The target is a GatB/Yqey family protein from Katanobacteria, possibly just one domain of it.

Target sequence: MTVAQIKLKLYEAQKGRDALRVSVLRYLLAAINNAEIAFRTQGKMLGAADVESIIEKQIEQRVDSIQSYKAGNRQDLVDNEAAEMRILKELLDDAQ

Starting antibody Fv, numbered sequentially along each chain: VH: DVQLKQSGPGLVQPSQSLSITCTVSGFSLSLNALHWVRQSPGKGLEWLGVIRFNGKTLYNAAFISRLTISKDNSKSQVFFKMNSLQANDTGIYYCGRLFLPARRHYWGQGTSVTVSS VL: DIQMTQTTSSLSASLGDRVTISCRASQDVDDFLNWYQQKPDGTVKLLIYYASKLKSGVPSRFSGSGSGTDYSLTISNLEQEDIATYFCQQAYELRFTFGGGTKLEIK

Modelled complex:
Amino acid sequence: MTVAQIKLKLYEAQKGRDALRVSVLRYLLAAINNAEIAFRTQGKMLGAADVESIIEKQIEQRVDSIQSYKAGNRQDLVDNEAAEMRILKELLDDAQ
Amino acid sequence: DVQLKQSGPGLVQPSQSLSITCTVSGFSLSLNALHWVRQSPGKGLEWLGVIRFNGKTLYNAAFISRLTISKDNSKSQVFFKMNSLQANDTGIYYCGRLFLPARRHYWGQGTSVTVSS
Amino acid sequence: DIQMTQTTSSLSASLGDRVTISCRASQDVDDFLNWYQQKPDGTVKLLIYYASKLKSGVPSRFSGSGSGTDYSLTISNLEQEDIATYFCQQAYELRFTFGGGTKLEIK
């Protein structure tokens, strides 16, 4: 999965007015940009495997949130986190 | 290629400590969690703990009093130390990159540990 | 902790058979369910992830199904190399838990 592929998916989500997908992809691209800056200060380049690791980290964060929201009986927040997590997993399934 | 290579002793006397080093390549410990799992006779597979990208750890409650996981991102190494081993700690100990999505799951080769009396 | 139950601890079948191994979670794991194979030599490998996704390089005679709390691994056209112990594992929490395993033997 490349940054260019993610940007294309963001454009398609904006065109289709998929607000949740737009939000998830924008947040993901911001995280990738921050990681790229950090890698450059270490003399490293961000690769496709690193992009996938960032997506996996964001999935991990949603798993944590789901556990917390379930413990607080907040099914509405669980459903929101699950929907965001599905979007992130689709990105990894498309990465061949 | 992603590789996880484990080192450490295979034979441990009771009450002694087990130390395993997992050296990783093909991914960054600053972006990935690393999990520890063991397989023991009669108990199957048991999750032991995880060290997260940010260095924070989470342990199986049954092991928290005697297990320490740490890492050195610059050396691409994760360190597993378990104290006070007993005979029922005999088994095969694995490090792994095991978080979702699972198509990029990678296991170390395993460290066979025998605790003899 | 999320309990993973494999009620069948061992299973005997003939070469060419179709076998199904069941796994039940104590709560909904939203398809964050993996299947592992442990060969007699102790090697462990992932077969199925996200309940039904076949890992690259795994033979297509393996398949996963189920949702919510109930999941299954199916092996069609059983081969000698499929003698192993099969474990389900939930990855819904960072605190992974495994089923007790189902040992598959050839009659």

The structures and binding changes below are all computational predictions, not experimental observations.

Given lysine in place of heavy-chain Leu100, in CDR-H3, the model expects weaker binding than for the starting design, our first template. The mutation trades a hydrophobic side chain for a charged one, but neither version settles into a reliable pose, so contacts cannot explain the drop.

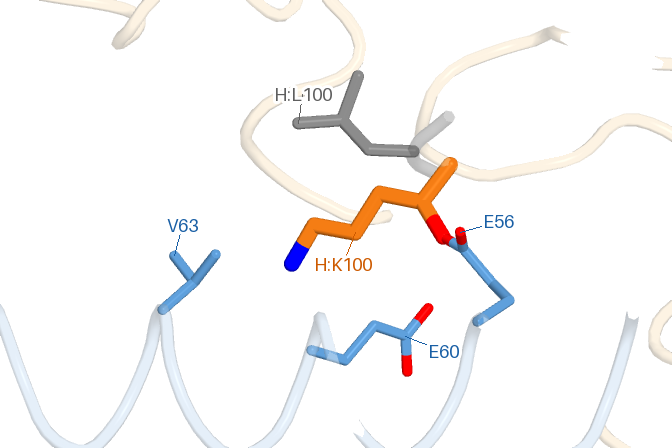
Lysine in place of heavy-chain Leu100 near target Glu56, Glu60 and Val63, with the old side chain gray, the new one orange and target residues blue. Dashes in these pictures mark polar contacts in a single prediction; only those that persist from model to model count as bonds in the text.

The predicted effect of methionine in place of heavy-chain Arg104, also in CDR-H3, is negative. This removes a positive charge while keeping a long, flexible side chain. The docking stays uncertain, so I can't point to a lost interaction.

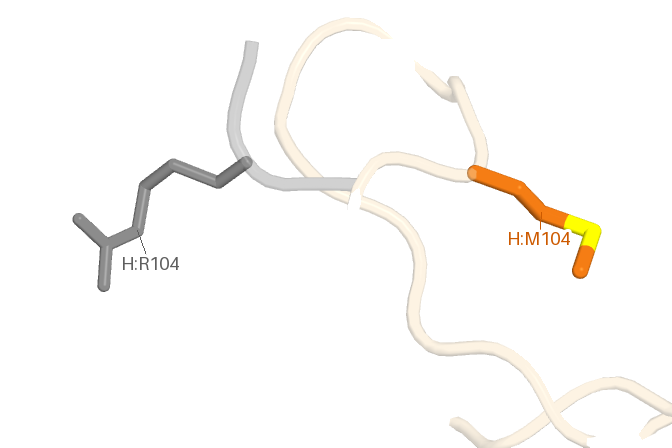
Methionine in place of heavy-chain Arg104, with the old binder overlaid on the new pose and no target residue close enough to draw.

With methionine in place of heavy-chain Leu31, in CDR-H1, the design is computed to bind more weakly than the template. Methionine is still hydrophobic, though unbranched and more flexible, and no dependable interface emerges.

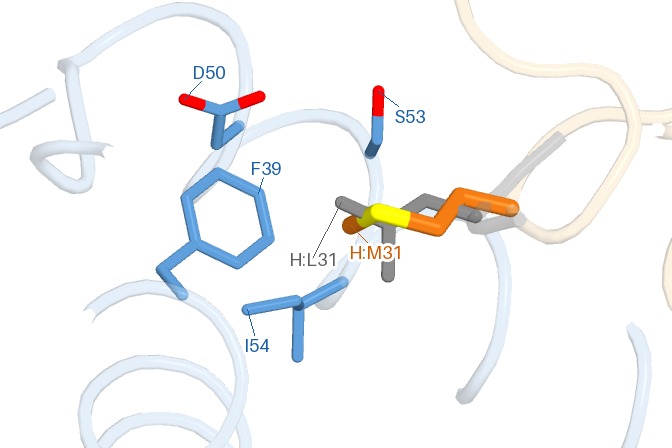
Methionine in place of heavy-chain Leu31, with target Phe39, Asp50, Ser53 and Ile54.

For tyrosine in place of light-chain Phe32, in CDR-L1, the prediction is weakened binding. The ring only gains a hydroxyl, and with the pose unresolved there is no telling what that group meets.

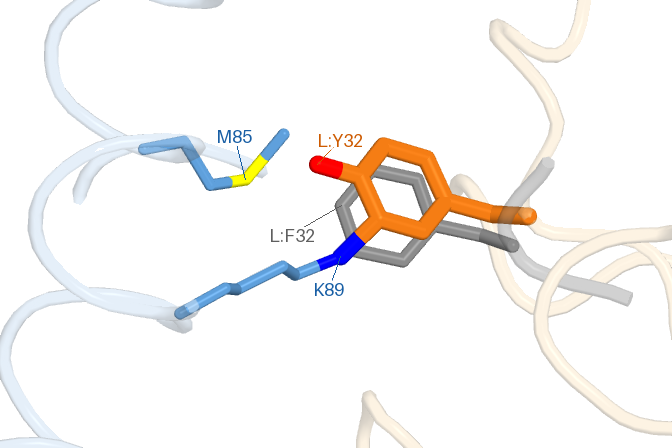
Tyrosine in place of light-chain Phe32, with target Met85 and Lys89.

Putting valine in place of heavy-chain Leu31 is expected to reduce affinity. The pose is again uncertain, but neither a shorter nor a more flexible hydrophobic residue has improved on leucine here.

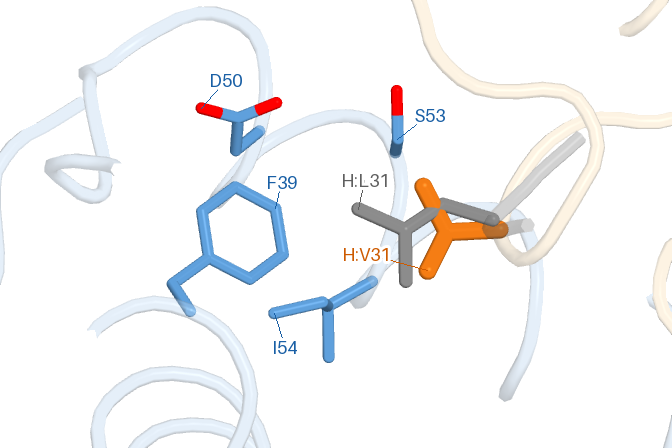
Valine in place of heavy-chain Leu31, with target Phe39, Asp50, Ser53 and Ile54.

Modelled affinity with phenylalanine in place of heavy-chain Arg103, in CDR-H3, turns out lower. An aromatic ring replaces a charged hydrogen-bond donor, and the antibody still finds no definite position on the target.

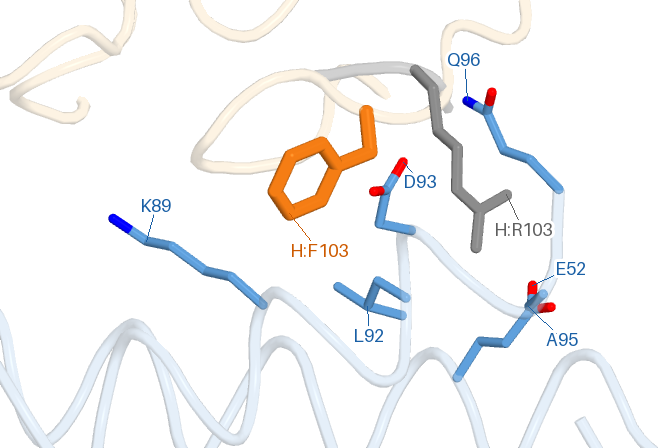
Phenylalanine in place of heavy-chain Arg103, with target Glu52, Lys89, Leu92, Asp93, Ala95 and Gln96.

Given glutamine in place of heavy-chain Phe99, the model expects diminished binding. CDR-H3 gives up a ring for a polar amide, though the placement is too doubtful to say why that matters.

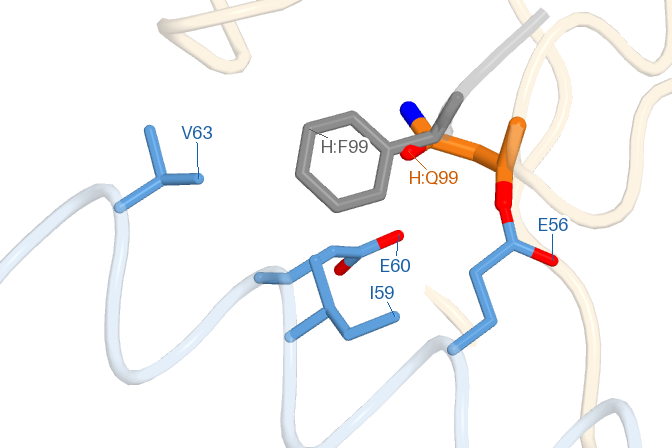
Glutamine in place of heavy-chain Phe99, with target Glu56, Ile59, Glu60 and Val63.

Tryptophan in place of heavy-chain Arg103 has a negative effect on predicted binding. Both aromatics tried here do worse than arginine. Its charge may suit this acid-rich target, but without a trustworthy pose that is a guess.

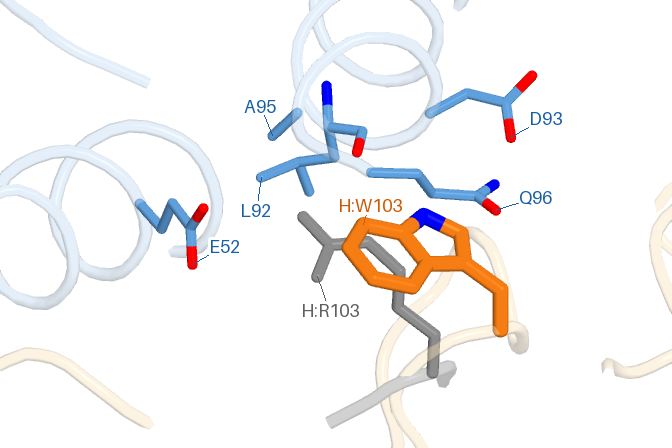
Tryptophan in place of heavy-chain Arg103, with target Glu52, Leu92, Asp93, Ala95 and Gln96.

With glutamine in place of heavy-chain Asn32, in CDR-H1, the design is predicted to bind far more strongly than the template. The complex now has a well-defined pose, in which Gln32 hydrogen-bonds to target Ser53 and Glu56 and rests against that serine. Glutamine carries the same amide as asparagine on an arm one carbon longer, so the likely explanation is that it can reach these polar groups on the target helix. This design becomes the template.

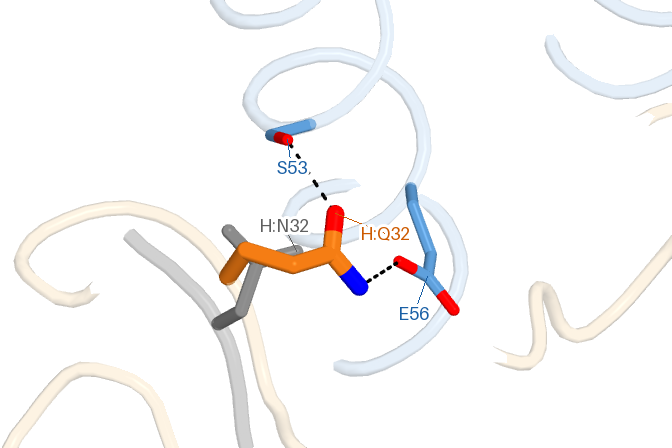
Glutamine in place of heavy-chain Asn32, with target Ser53 and Glu56.

For tryptophan in place of light-chain Tyr92 together with valine in place of light-chain Leu94, both in CDR-L3, the call is weaker predicted binding. Tyr92 lies against target Val63, whereas the tryptophan lies against Ile66 and Met85. Val94 touches target Glu60, as the leucine does. The smaller valine might fit less snugly, or the ring's shift might be costly, but this pair cannot separate the two. The template stays.

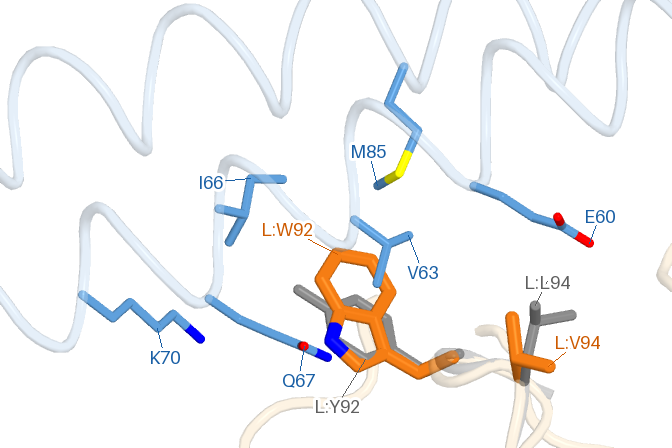
Tryptophan in place of light-chain Tyr92 and valine in place of Leu94, with target Glu60, Val63, Ile66, Gln67, Lys70 and Met85.

Incorporating tryptophan in place of heavy-chain Phe53 and arginine in place of heavy-chain Phe99 is expected to leave affinity about the same. In CDR-H2, either ring sits against target Lys57. Arg99 keeps the phenylalanine's contact with target Glu56 and extends to Glu60, without forming a salt bridge to either. Meanwhile heavy-chain Arg52 loses its salt bridge to target Asp64. Gains and losses may cancel, and neither mutation is kept.

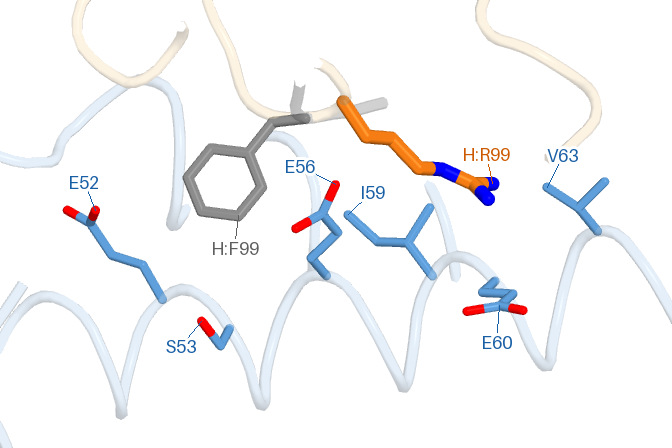
Arginine in place of heavy-chain Phe99, with target Glu52, Ser53, Glu56, Ile59, Glu60 and Val63.

Computed affinity with proline in place of heavy-chain Ser28 turns out far lower. This CDR-H1 serine touches target Phe39 and hydrogen-bonds through its backbone to Asp50. With proline, the model can no longer place the antibody reliably. Proline has no backbone NH and restricts the loop's shape, and either could plausibly break that anchor.

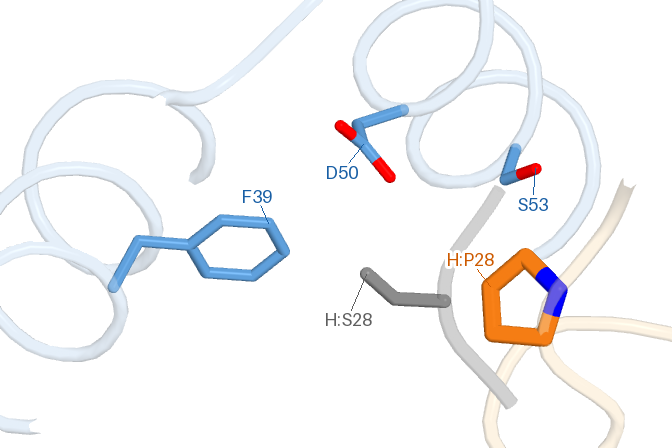
Proline in place of heavy-chain Ser28, with target Phe39, Asp50 and Ser53.

Given tyrosine in place of heavy-chain Arg52 and tryptophan in place of heavy-chain Phe53, the model expects greatly diminished binding. In the template, these CDR-H2 residues supply salt bridges to target Glu60 and Asp64 and packing against Lys57, respectively. After the mutations the pose becomes uncertain. Trp53 was tolerated alongside Arg99, so I suspect the loss of a positive charge facing the acids, although Tyr52 is not tested alone.

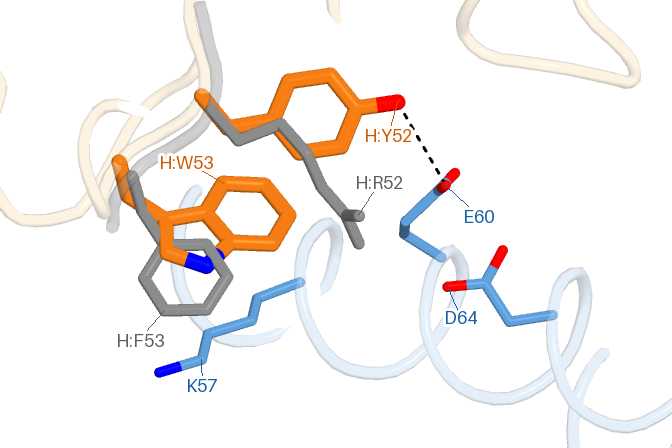
Tyrosine in place of heavy-chain Arg52 and tryptophan in place of Phe53, with target Lys57, Glu60 and Asp64.

The predicted effect of tyrosine in place of heavy-chain Pro101, combined with glutamine in place of light-chain Glu93, is positive. The CDR-H3 proline touches only target Leu92. Tyrosine spreads across Ile59, Lys89, Leu92 and Asp93 and hydrogen-bonds to Asp93, a natural fit for a polar-tipped ring on a partly greasy, partly charged patch. In CDR-L3, Glu93 hydrogen-bonds to target Gln67, while its replacement only grazes it.

The surroundings shift too. Light-chain Phe32 moves from target Lys89 to Val63, light-chain Tyr92 picks up Gln67, light-chain Tyr50 leaves Asp93, and heavy-chain Arg52 loses Asp64. Tyr101 looks like the main contributor, but neither mutation is isolated. Both go into the new template.

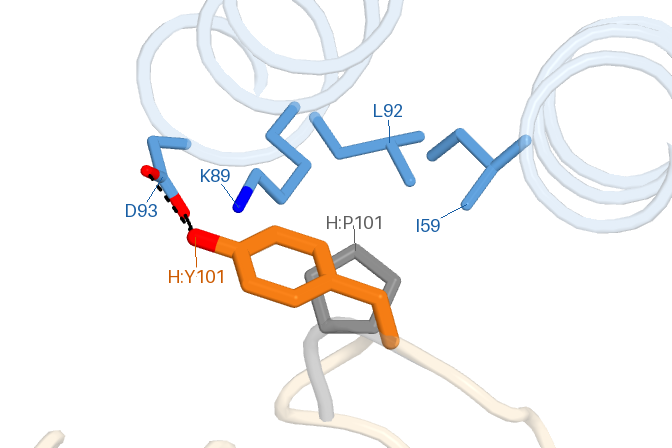
Tyrosine in place of heavy-chain Pro101, with target Ile59, Lys89, Leu92 and Asp93.

With methionine in place of heavy-chain Arg97, the design is computed to bind more weakly than the template. From the base of CDR-H3, the arginine forms a salt bridge with target Glu52 and hydrogen-bonds to Ser53 and the backbone of Ala49. Methionine cannot supply that polar network and merely brushes Ser53. Heavy-chain Gln32 also stops packing against that serine, and a new contact between heavy-chain Arg104 and target Glu52 apparently fails to compensate.

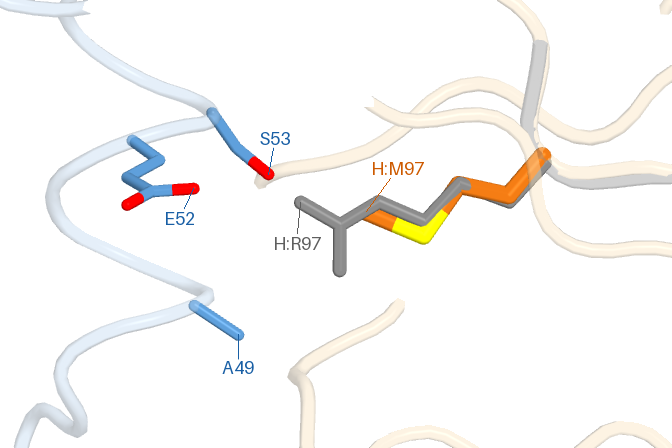
Methionine in place of heavy-chain Arg97, with target Ala49, Glu52 and Ser53.

For asparagine in place of heavy-chain Leu98, the prediction is weakened binding. This CDR-H3 leucine has no consistent target contact, and asparagine only skims Glu52 and Glu56, so the effect is probably indirect. Heavy-chain Phe99 loses target Glu56, heavy-chain Tyr101 loses Ile59, and light-chain Phe32 slips from Val63 back to Lys89. Heavy-chain Arg52 regains its salt bridge to Asp64 and heavy-chain Arg103 meets Asp93, evidently not enough. Leucine may hold the loop in shape for its neighbors.

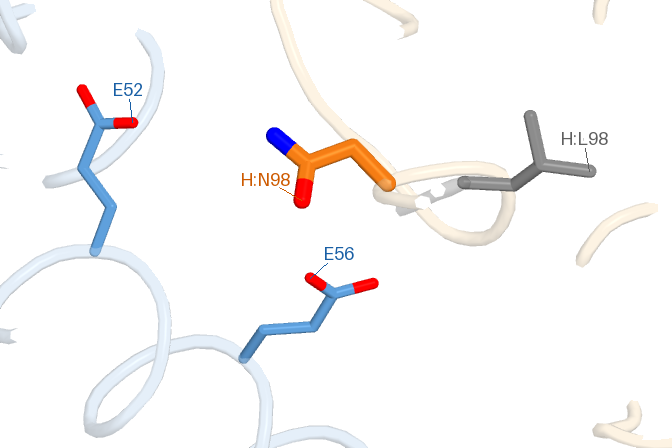
Asparagine in place of heavy-chain Leu98, with target Glu52 and Glu56 and the old binder overlaid on the new pose.

Incorporating tryptophan in place of light-chain Tyr92, this time alone, is expected to boost affinity. It keeps the tyrosine's contacts with target Val63 and Gln67, adds Ile66, and gains a backbone hydrogen bond to Gln67. The larger ring seems to cover this hydrophobic stretch of helix more fully. The earlier loss with Trp92 may therefore reflect Val94, or the different template, on which the ring missed Val63 and Gln67. This mutation is kept.

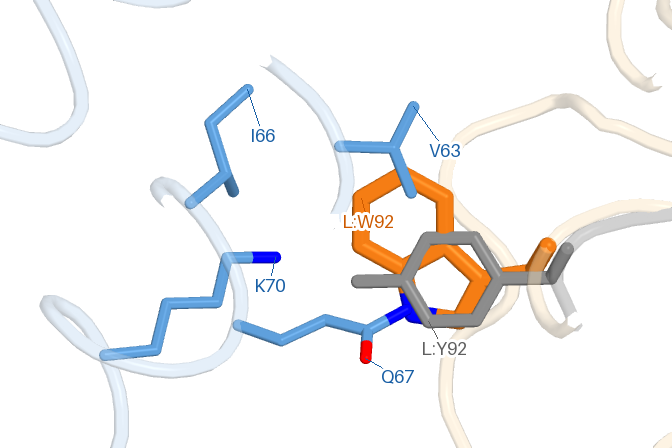
Tryptophan in place of light-chain Tyr92, with target Val63, Ile66, Gln67 and Lys70.

That design is the best overall, with a confidently modelled interface and far better predicted binding than the start. It carries heavy-chain Gln32 and Tyr101 and light-chain Gln93 and Trp92.

Final sequence: VH: DVQLKQSGPGLVQPSQSLSITCTVSGFSLSLQALHWVRQSPGKGLEWLGVIRFNGKTLYNAAFISRLTISKDNSKSQVFFKMNSLQANDTGIYYCGRLFLYARRHYWGQGTSVTVSS VL: DIQMTQTTSSLSASLGDRVTISCRASQDVDDFLNWYQQKPDGTVKLLIYYASKLKSGVPSRFSGSGSGTDYSLTISNLEQEDIATYFCQQAWQLRFTFGGGTKLEIK

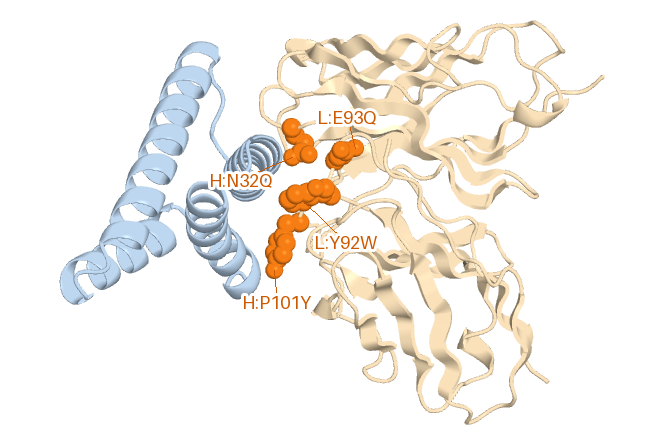
The final complex, with the target pale blue, the binder pale orange and side chains that differ from the start as orange spheres.

The predictions favor long polar side chains along the target's acidic helix face. On the heavy chain, that means Gln32 reaching target Ser53, Arg97 engaging Ala49, Glu52 and Ser53, and Arg52 pairing with Glu60. The salt bridge to Asp64 appears dispensable.

They also favor large aromatics on the more hydrophobic patches: heavy-chain Tyr101 between target Ile59 and Leu92, hydrogen-bonding to Asp93, and light-chain Trp92 over Val63, Ile66 and Gln67. Supporting packing comes from heavy-chain Leu31 on target Phe39 and Ile54, heavy-chain Phe53 on Lys57, heavy-chain Phe99 on Glu52 and Glu56, heavy-chain Leu100 on Glu60 and Val63, and light-chain Phe32 on Val63 and Met85. Light-chain Tyr49, Tyr50 and Lys53 add polar contacts around target Lys89 and Asp93.

The model disfavors proline at heavy-chain 28, whose backbone bonds to target Asp50, and asparagine at heavy-chain 98, even though the leucine there makes no steady contact. It also argues against neutralizing heavy-chain Arg97 and, probably, Arg52.